# Mutating a nanobody against a bacterial DUF5615 domain-containing protein

The starting design was a 115-residue nanobody modelled against a bacterial DUF5615 domain-containing protein.

Target sequence: MKILIDMNLSPDWVAVLNKYNIEAVHWSTIGKPDAKDTVIMEWARDNNYIVFTHDLDFGTLLAATQANTPSVIQVRTQDVLPASIENLVVSALSQFETQLINGALVTIDQATSKVRILPIIPKSK

Starting nanobody: QLQLVESGGGLVQAGGSMRLSCAASRNIEDYLVGWHRQAPGKQRELVAKIFKEFINYADSVKGRFTISRDNTKNTVYLQMNSLKVEDTAVYYCAALDIDEMEKYWGQGTQVTVSS

Predicted starting complex, target first:
Amino acid sequence: MKILIDMNLSPDWVAVLNKYNIEAVHWSTIGKPDAKDTVIMEWARDNNYIVFTHDLDFGTLLAATQANTPSVIQVRTQDVLPASIENLVVSALSQFETQLINGALVTIDQATSKVRILPIIPKSK
Amino acid sequence: QLQLVESGGGLVQAGGSMRLSCAASRNIEDYLVGWHRQAPGKQRELVAKIFKEFINYADSVKGRFTISRDNTKNTVYLQMNSLKVEDTAVYYCAALDIDEMEKYWGQGTQVTVSS
């Protein structure tokens, strides 16, 4: 399982995830800091990475494109520094590993996690 | 609570053009916004959708219709060219809240294309 960390999360997450034997890279080592979300998403898809982000835009793009990949983990907590949510994130990665490998949107908050299997098909009325 | 109001519909001759507007009550930059249409006796169908730089069209309108947005006016547009009688429908604007998986709908605007 390979994790691509979006620009809106700390690069310190790389070392934190590596501590749990999870391969991770931060977008700042891959491309331009101002890259569009579609560029990041395409790179993650092409290289078999799961996107880790604080941004809701990747989930919206998955719904818009009805894509099967990349999987996305989005955190909805107020504080997203590793010191605050390390255990929450690592627990979610372990719990939803099969879904994340096969295509899923995982949304994490302090109380609960939501999992949506890709492709996302928005409800009609 | 997001409110959407469509305008710009009416009667137009086949081969003509028309521009629809969807005015939102607040900023919609972070929403997936789409135009849908419902012809008499048919199910509602997606026509075009836009989210930031992502744009997609139904095959039946590709090359004829253009979706665009103006974030300073909280408005999404549908430019319809080379109109055909089969484009006759009520056109609805919708915005998707991905967090709740809920759509907000306008009341619709009638487009009638005469031969």

The nanobody's CDR1 and CDR2 loops sat against the target's helical stretch from Asp57 to Thr65, while CDR3 reached from that helix to target Arg76, Arg116, Ile120 and Pro122. Numbering is sequential along each chain and follows no antibody scheme.

Every structure and change in binding described here was predicted, not measured. Each round mutated the best nanobody so far, called the parent, and was judged against it.

## Round 1: Ile98Phe and Lys103Ala

In CDR3, Ile98 rested on target Gly59, Thr60 and Ile120, while Lys103 grazed Pro122 and Lys123. The double mutant ranked lower and could not be placed reliably on the target. A phenyl ring may have crowded the helix, although the two mutations were not separated.

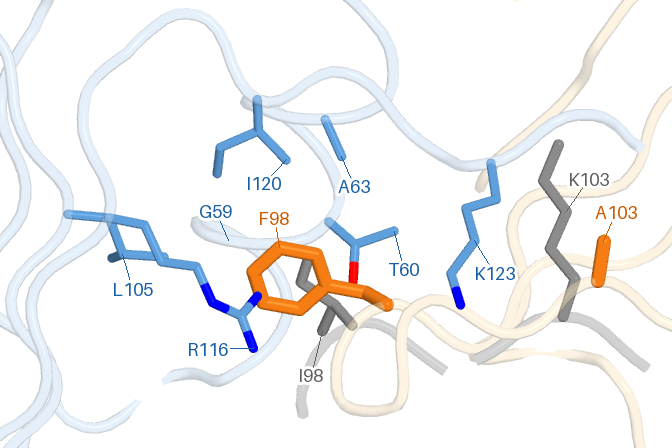
Ile98Phe and Lys103Ala near target Gly59, Thr60, Ile120 and Lys123, with old side chains gray, new ones orange and target residues blue. The close-ups each come from a single predicted structure, whose polar contacts are dashed; some don't hold up in repeat predictions, and the text doesn't count them.

## Round 2: Leu32Phe

Leu32, in CDR1, lay against target Ala64. With phenylalanine there, the design was far less likely to bind, by the model. No dependable binding arrangement emerged, suggesting that leucine's size and shape mattered beyond its hydrophobicity.

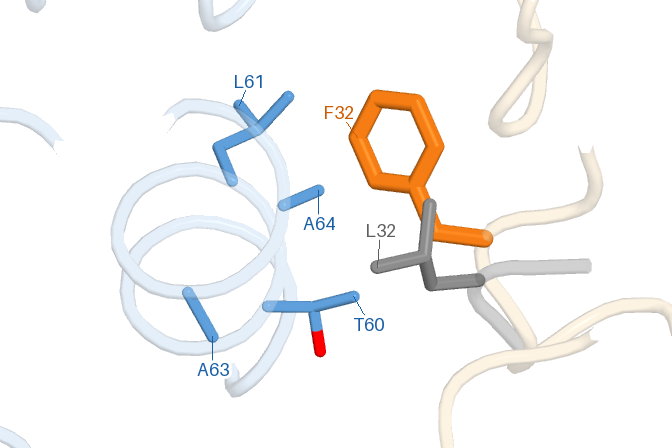
Leu32Phe beside target Thr60, Leu61, Ala63 and Ala64.

## Round 3: Asp99Glu

Asp99 of CDR3 formed a salt bridge with target Arg76 and a backbone hydrogen bond to Arg116. Lengthening it left the ranking essentially unchanged, and the parent stayed. Glu99 kept the hydrogen bond but exchanged the salt bridge for packing against target Leu56, perhaps an even trade.

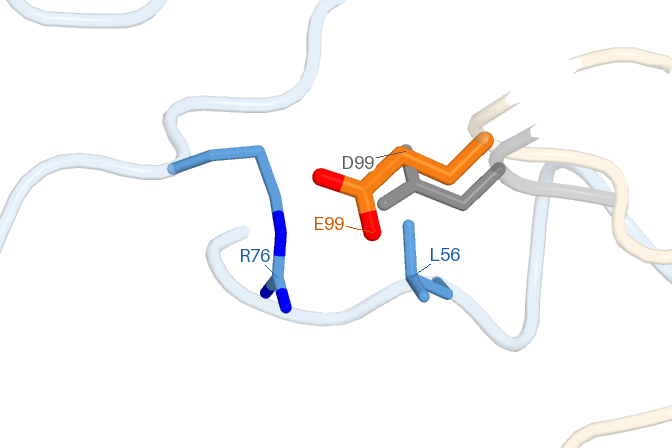
Asp99Glu with target Leu56 and Arg76.

## Round 4: Leu32Phe and Lys49Tyr

Both original residues met target Ala64: Leu32 by packing, and CDR2's Lys49 by a hydrogen bond to its backbone. The pair ranked far lower, with no trustworthy placement. Leu32Phe had already done similar damage alone, so the tyrosine's effect could not be read.

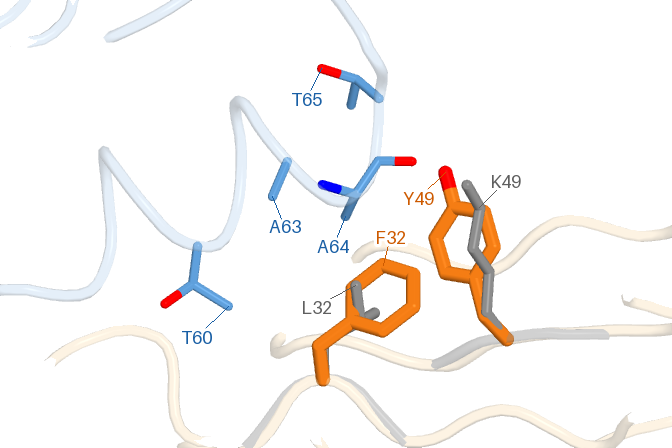
Leu32Phe and Lys49Tyr laid onto the parent's pose, near target Ala63, Ala64 and Thr65.

## Round 5: Phe51Trp and Phe54Leu

These CDR2 rings covered the target helix, Phe51 over Asp57, Thr60 and Leu61, and Phe54 over Leu61, Ala64 and Thr65. The modelled interface deteriorated sharply, leaving the new contacts uncertain. Enlarging one side chain while shrinking the other may have spoiled their joint fit.

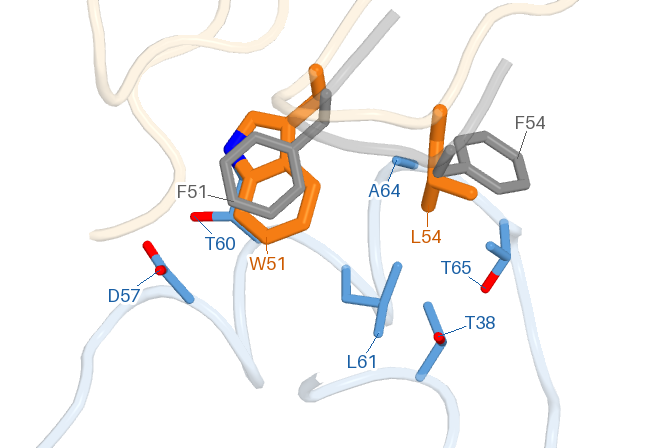
Phe51Trp and Phe54Leu around target Asp57, Thr60, Leu61, Ala64 and Thr65.

## Round 6: Asp30Ile and Leu32Asn

In CDR1, Asp30 sat near the similarly negative target Asp57, and Leu32 touched Ala64. This variant ranked far below the parent and found no convincing position. Any relief of charge repulsion was possibly outweighed by putting a polar amide against alanine's methyl group.

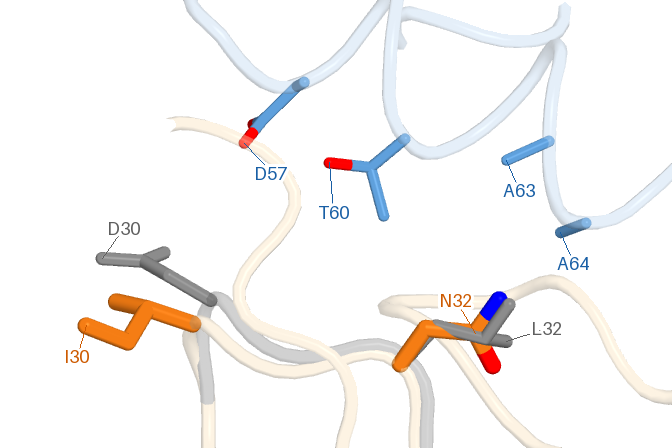
Asp30Ile and Leu32Asn overlaid on the parent's pose, with target Asp57, Thr60 and Ala64.

## Round 7: Phe54Glu and Met101Ile

Phe54 covered target Leu61, Ala64 and Thr65, while CDR3's Met101 leaned on Arg116 and Ile120. The model made binding much less likely and gave no reliable complex. Glutamate was the likelier culprit, since burying a charge on a largely nonpolar patch is costly.

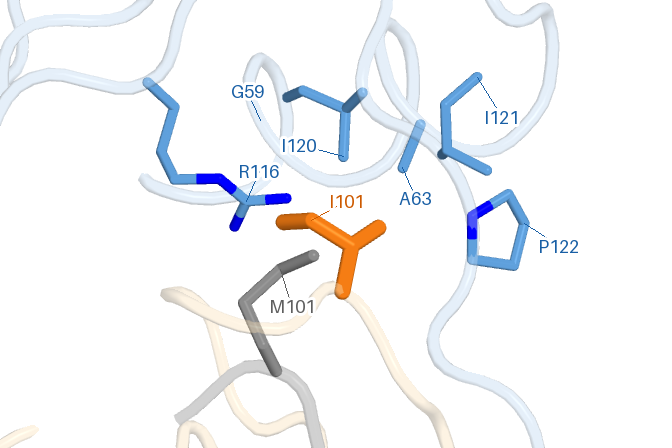
Met101Ile, one mutation of the pair, near target Arg116, Ile120 and Pro122.

## Round 8: Leu96Ile and Ile98Leu

Within CDR3, Leu96 contacted target Pro122, and Ile98 contacted Gly59, Thr60 and Ile120. Swapping these isomers sent the design far down the ranking, with its placement unresolved. Size and hydrophobicity were conserved, which pointed to side-chain branching at one or both sites.

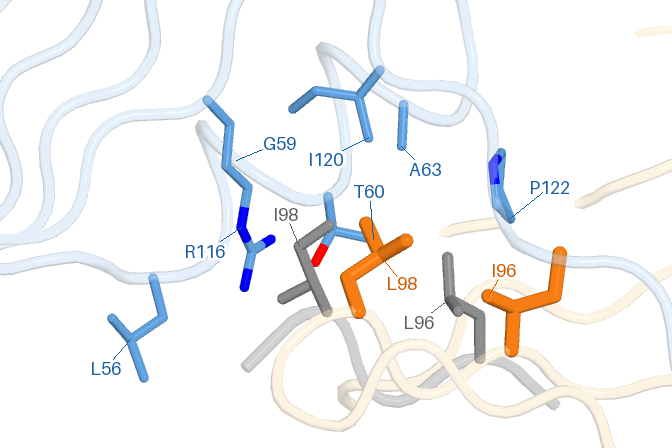
Leu96Ile and Ile98Leu among target Gly59, Thr60, Ile120 and Pro122.

## Round 9: Leu32Lys and Asp99Val

Leu32 sat on target Ala64, while Asp99 paired with Arg76 and made a backbone hydrogen bond to Arg116. Predicted binding became far less likely, and no contacts could be assigned confidently. A charge at the nonpolar Ala64 contact was a plausible cause, though valine may have contributed.

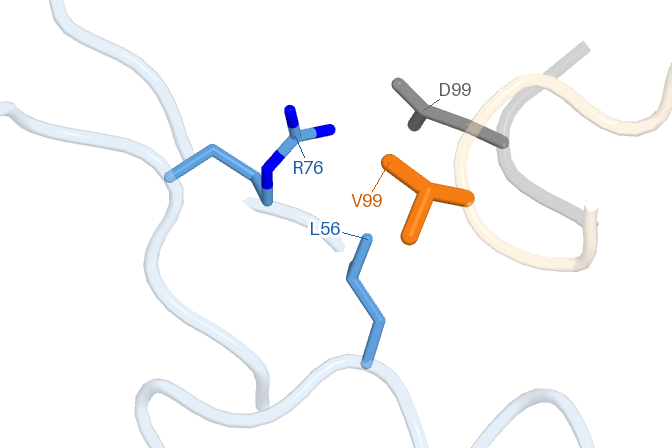
Asp99Val from the double mutant, laid onto the parent's pose beside target Leu56 and Arg76.

## Round 10: Met101Ile

Met101, lying against target Arg116 and Ile120, was now mutated alone. The variant ranked about level with the parent and was not kept. Ile101 preserved the same contacts, strengthening the suspicion that Phe54Glu had caused the loss in round 7.

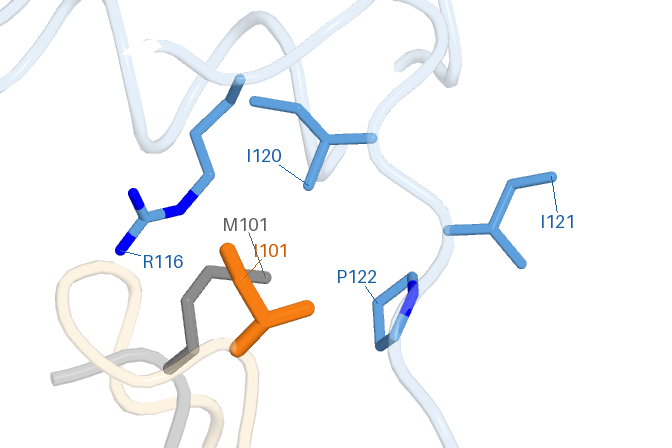
Met101Ile alongside target Arg116, Ile120, Ile121 and Pro122.

## Round 11: Ile98Val

This mutation trimmed one carbon from Ile98, which touched target Gly59, Thr60 and Ile120. The modelled interface improved, and the variant became the parent. Val98 packed against target Thr60 and Ala63. Valine branches at the beta carbon as isoleucine does, so it may have offered a similar shape that settled more easily against the helix.

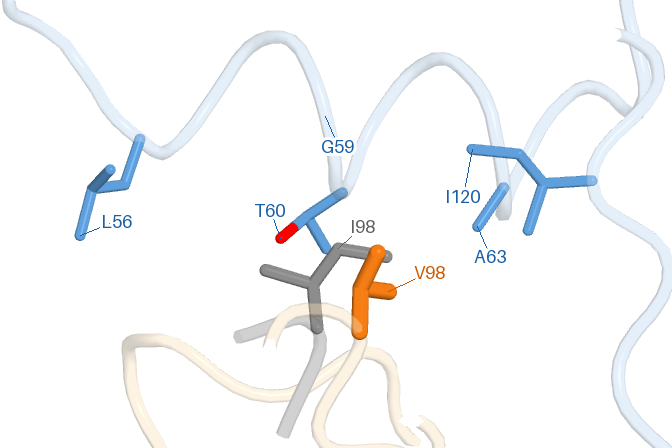
Ile98Val facing target Gly59, Thr60, Ala63 and Ile120.

## Round 12: Val98Leu

The newly adopted Val98, against target Thr60 and Ala63, was replaced by leucine. The design ranked far lower and lacked a credible docked position. Leucine carries its branch farther from the backbone, so this single mutation supported a preference for a compact, beta-branched residue.

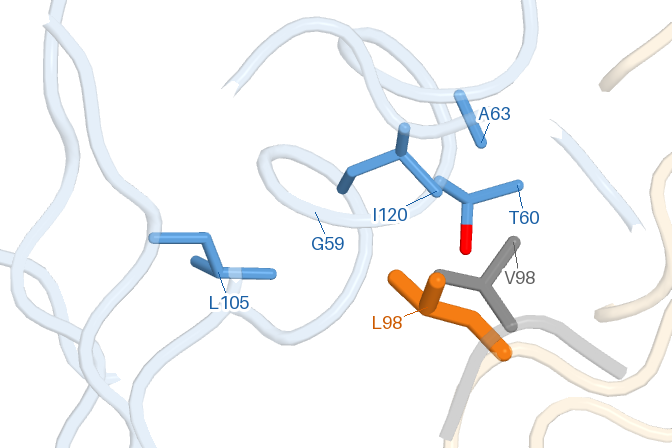
Val98Leu near target Gly59, Thr60, Ala63 and Leu105.

## Round 13: Met101Ile

Met101 still touched target Arg116 and Ile120 when this mutation was repeated in the Val98 parent. This time the modelled interface deteriorated. Ile101 kept Arg116 but lost Ile120. Because Val98 had already given up Ile120, the parent may have depended more on methionine's reach: a neutral mutation need not stay neutral once a neighbour changes.

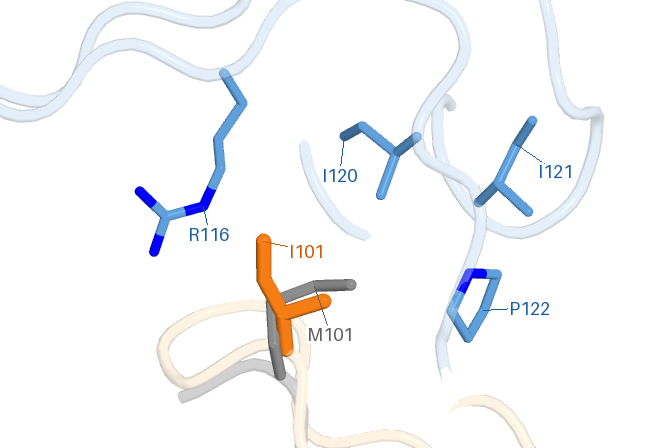
Met101Ile shown with target Arg116, Ile120 and Pro122.

## Round 14: Lys49Ser and Val98Glu

Lys49 hydrogen-bonded to the backbone of target Ala64, and Val98 nestled against Thr60 and Ala63. By the model, the variant was much less likely to bind, and its orientation was uncertain. Serine was probably too short for that bond, and glutamate poorly suited to a snug site; either could have sufficed.

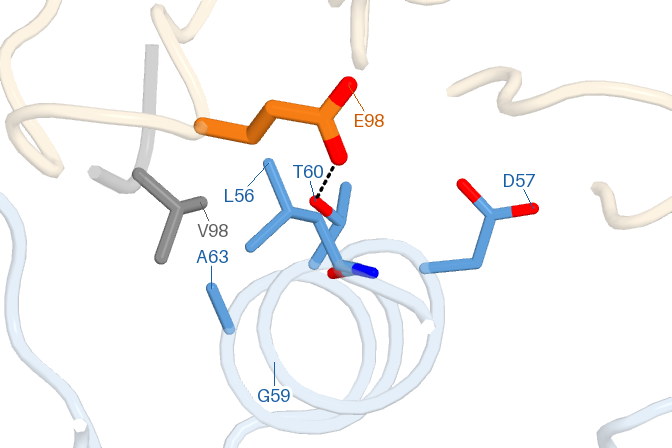
Val98Glu, one of the paired mutations, beside target Asp57, Thr60 and Ala63.

## Round 15: Phe54Ile and Glu100Arg

Phe54 lay over target Leu61, Ala64 and Thr65, while CDR3's Glu100 only brushed Lys114. The ranking fell steeply, and no well-defined complex emerged. Arginine may have been repelled by the target's nearby positive residues, but this round could not separate that from losing the ring.

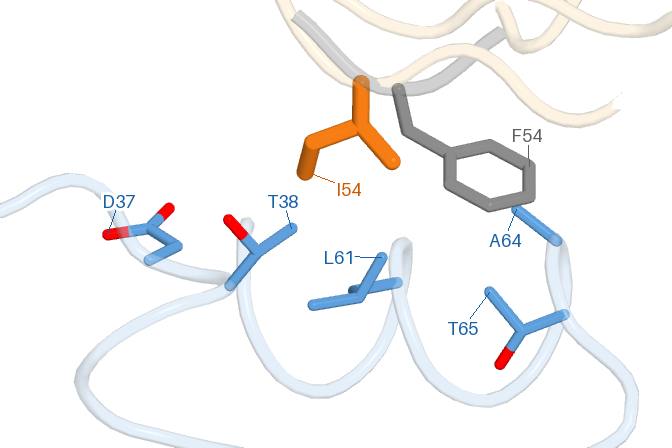
Phe54Ile from the pair, against target Leu61, Ala64 and Thr65.

## Round 16: Asp30Tyr and Lys103Gln

Asp30 still faced the like charge of target Asp57, and Lys103 scarcely reached Lys123. The variant ranked higher, and both mutations were carried forward.

Tyr30 packed against target Asp57, while Gln103 skimmed Pro122 and Lys123. Elsewhere, binder Leu32 gained contact with target Ala63 and binder Glu100 formed a salt bridge with Lys114, although binder Phe54 lost Leu61. Each mutation removed a charge near a like one, so either or both could have helped.

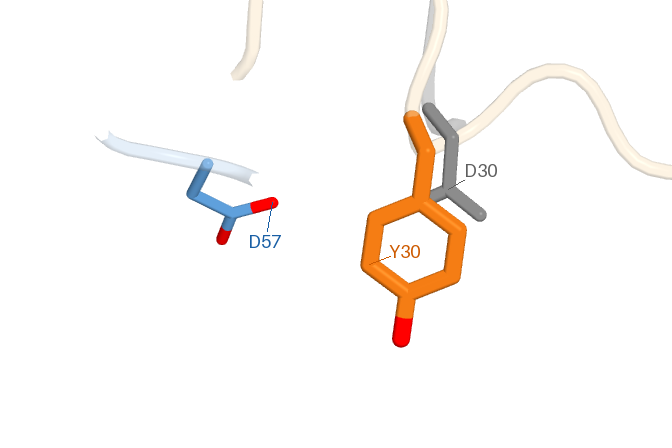
Asp30Tyr next to target Asp57.

## Round 17: Leu32Thr and Glu100Gln

Leu32 now spanned target Ala63 and Ala64, and Glu100 made salt bridges with Arg76 and Lys114. Mutating both made the modelled interface deteriorate severely, and the nanobody could not be positioned with confidence. Threonine offers less nonpolar surface and glutamine has no charge, so both interactions may have suffered.

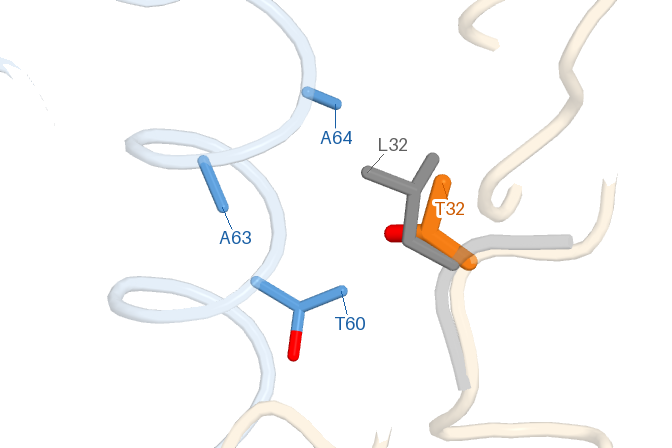
Leu32Thr superimposed on the parent's pose, near target Thr60, Ala63 and Ala64.

## Round 18: Phe54Ile and Asp99Tyr

Phe54 touched target Ala64 and Thr65. Asp99 packed and formed a salt bridge with target Arg76, with backbone hydrogen bonds to Lys114 and Arg116. The model judged the variant more likely to bind, and both mutations were kept.

Ile54 retained the ring's contacts. Tyr99 gave up the salt bridge and the earlier hydrogen bonds but packed among target Leu56, Gly59, Gln74, Arg76 and Leu105, hydrogen-bonding to Gln74 and the backbones of Leu56 and Gly59. Binder Tyr30 also gained target Leu56, and binder Phe51 gained Ala64. Tyrosine's ring and hydroxyl probably suited this partly nonpolar, partly polar site, though neither mutation was tested alone. The tolerance of Ile54 also cast suspicion on Glu100Arg in round 15.

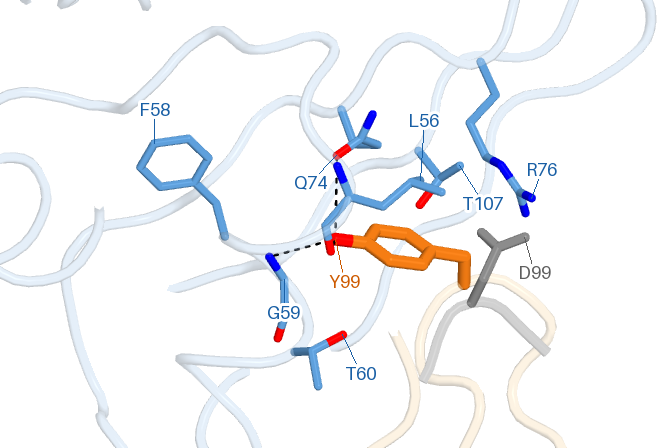
Asp99Tyr among target Leu56, Gly59, Gln74 and Arg76.

## The resulting design

The best design carried Asp30Tyr, Phe54Ile, Ile98Val, Asp99Tyr and Lys103Gln. It ranked far higher than the start, with a confidently predicted interface.

Final nanobody: QLQLVESGGGLVQAGGSMRLSCAASRNIEYYLVGWHRQAPGKQRELVAKIFKEIINYADSVKGRFTISRDNTKNTVYLQMNSLKVEDTAVYYCAALDVYEMEQYWGQGTQVTVSS

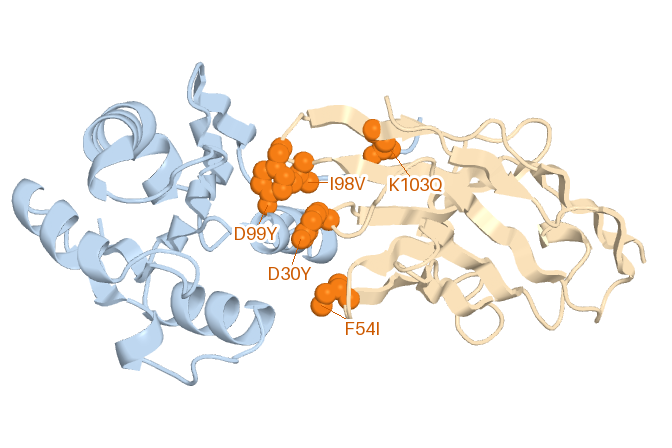
The final complex, with the target pale blue, the binder pale orange and side chains differing from the start as orange spheres.

## What this target wants from a binder

The predictions favored a close fit along the target helix from Leu56 to Thr65. On the binder, that meant leucine at 32, phenylalanine at 51, a hydrophobic isoleucine or phenylalanine at 54, and a compact valine at 98. Binder Lys49 reached the backbone of target Ala64, while target Asp57 was met by an uncharged Tyr30 and a positive Lys52.

Beside the helix, they favored a binder tyrosine at 99 for both packing and hydrogen bonding, an acidic residue at 100 facing target Arg76 and Lys114, and methionine at 101 against Arg116. Binder Leu96 and Gln103, with framework His36, Arg44 and Trp105, held the target's tail from Pro122 to Lys125.

The clearest things to avoid, each tested alone, were phenylalanine at 32, leucine at 98, and isoleucine at 101 alongside Val98. Paired mutations argued more tentatively against polar residues at 32, acidic ones at 54 or 98, and removing or reversing the charge at 100.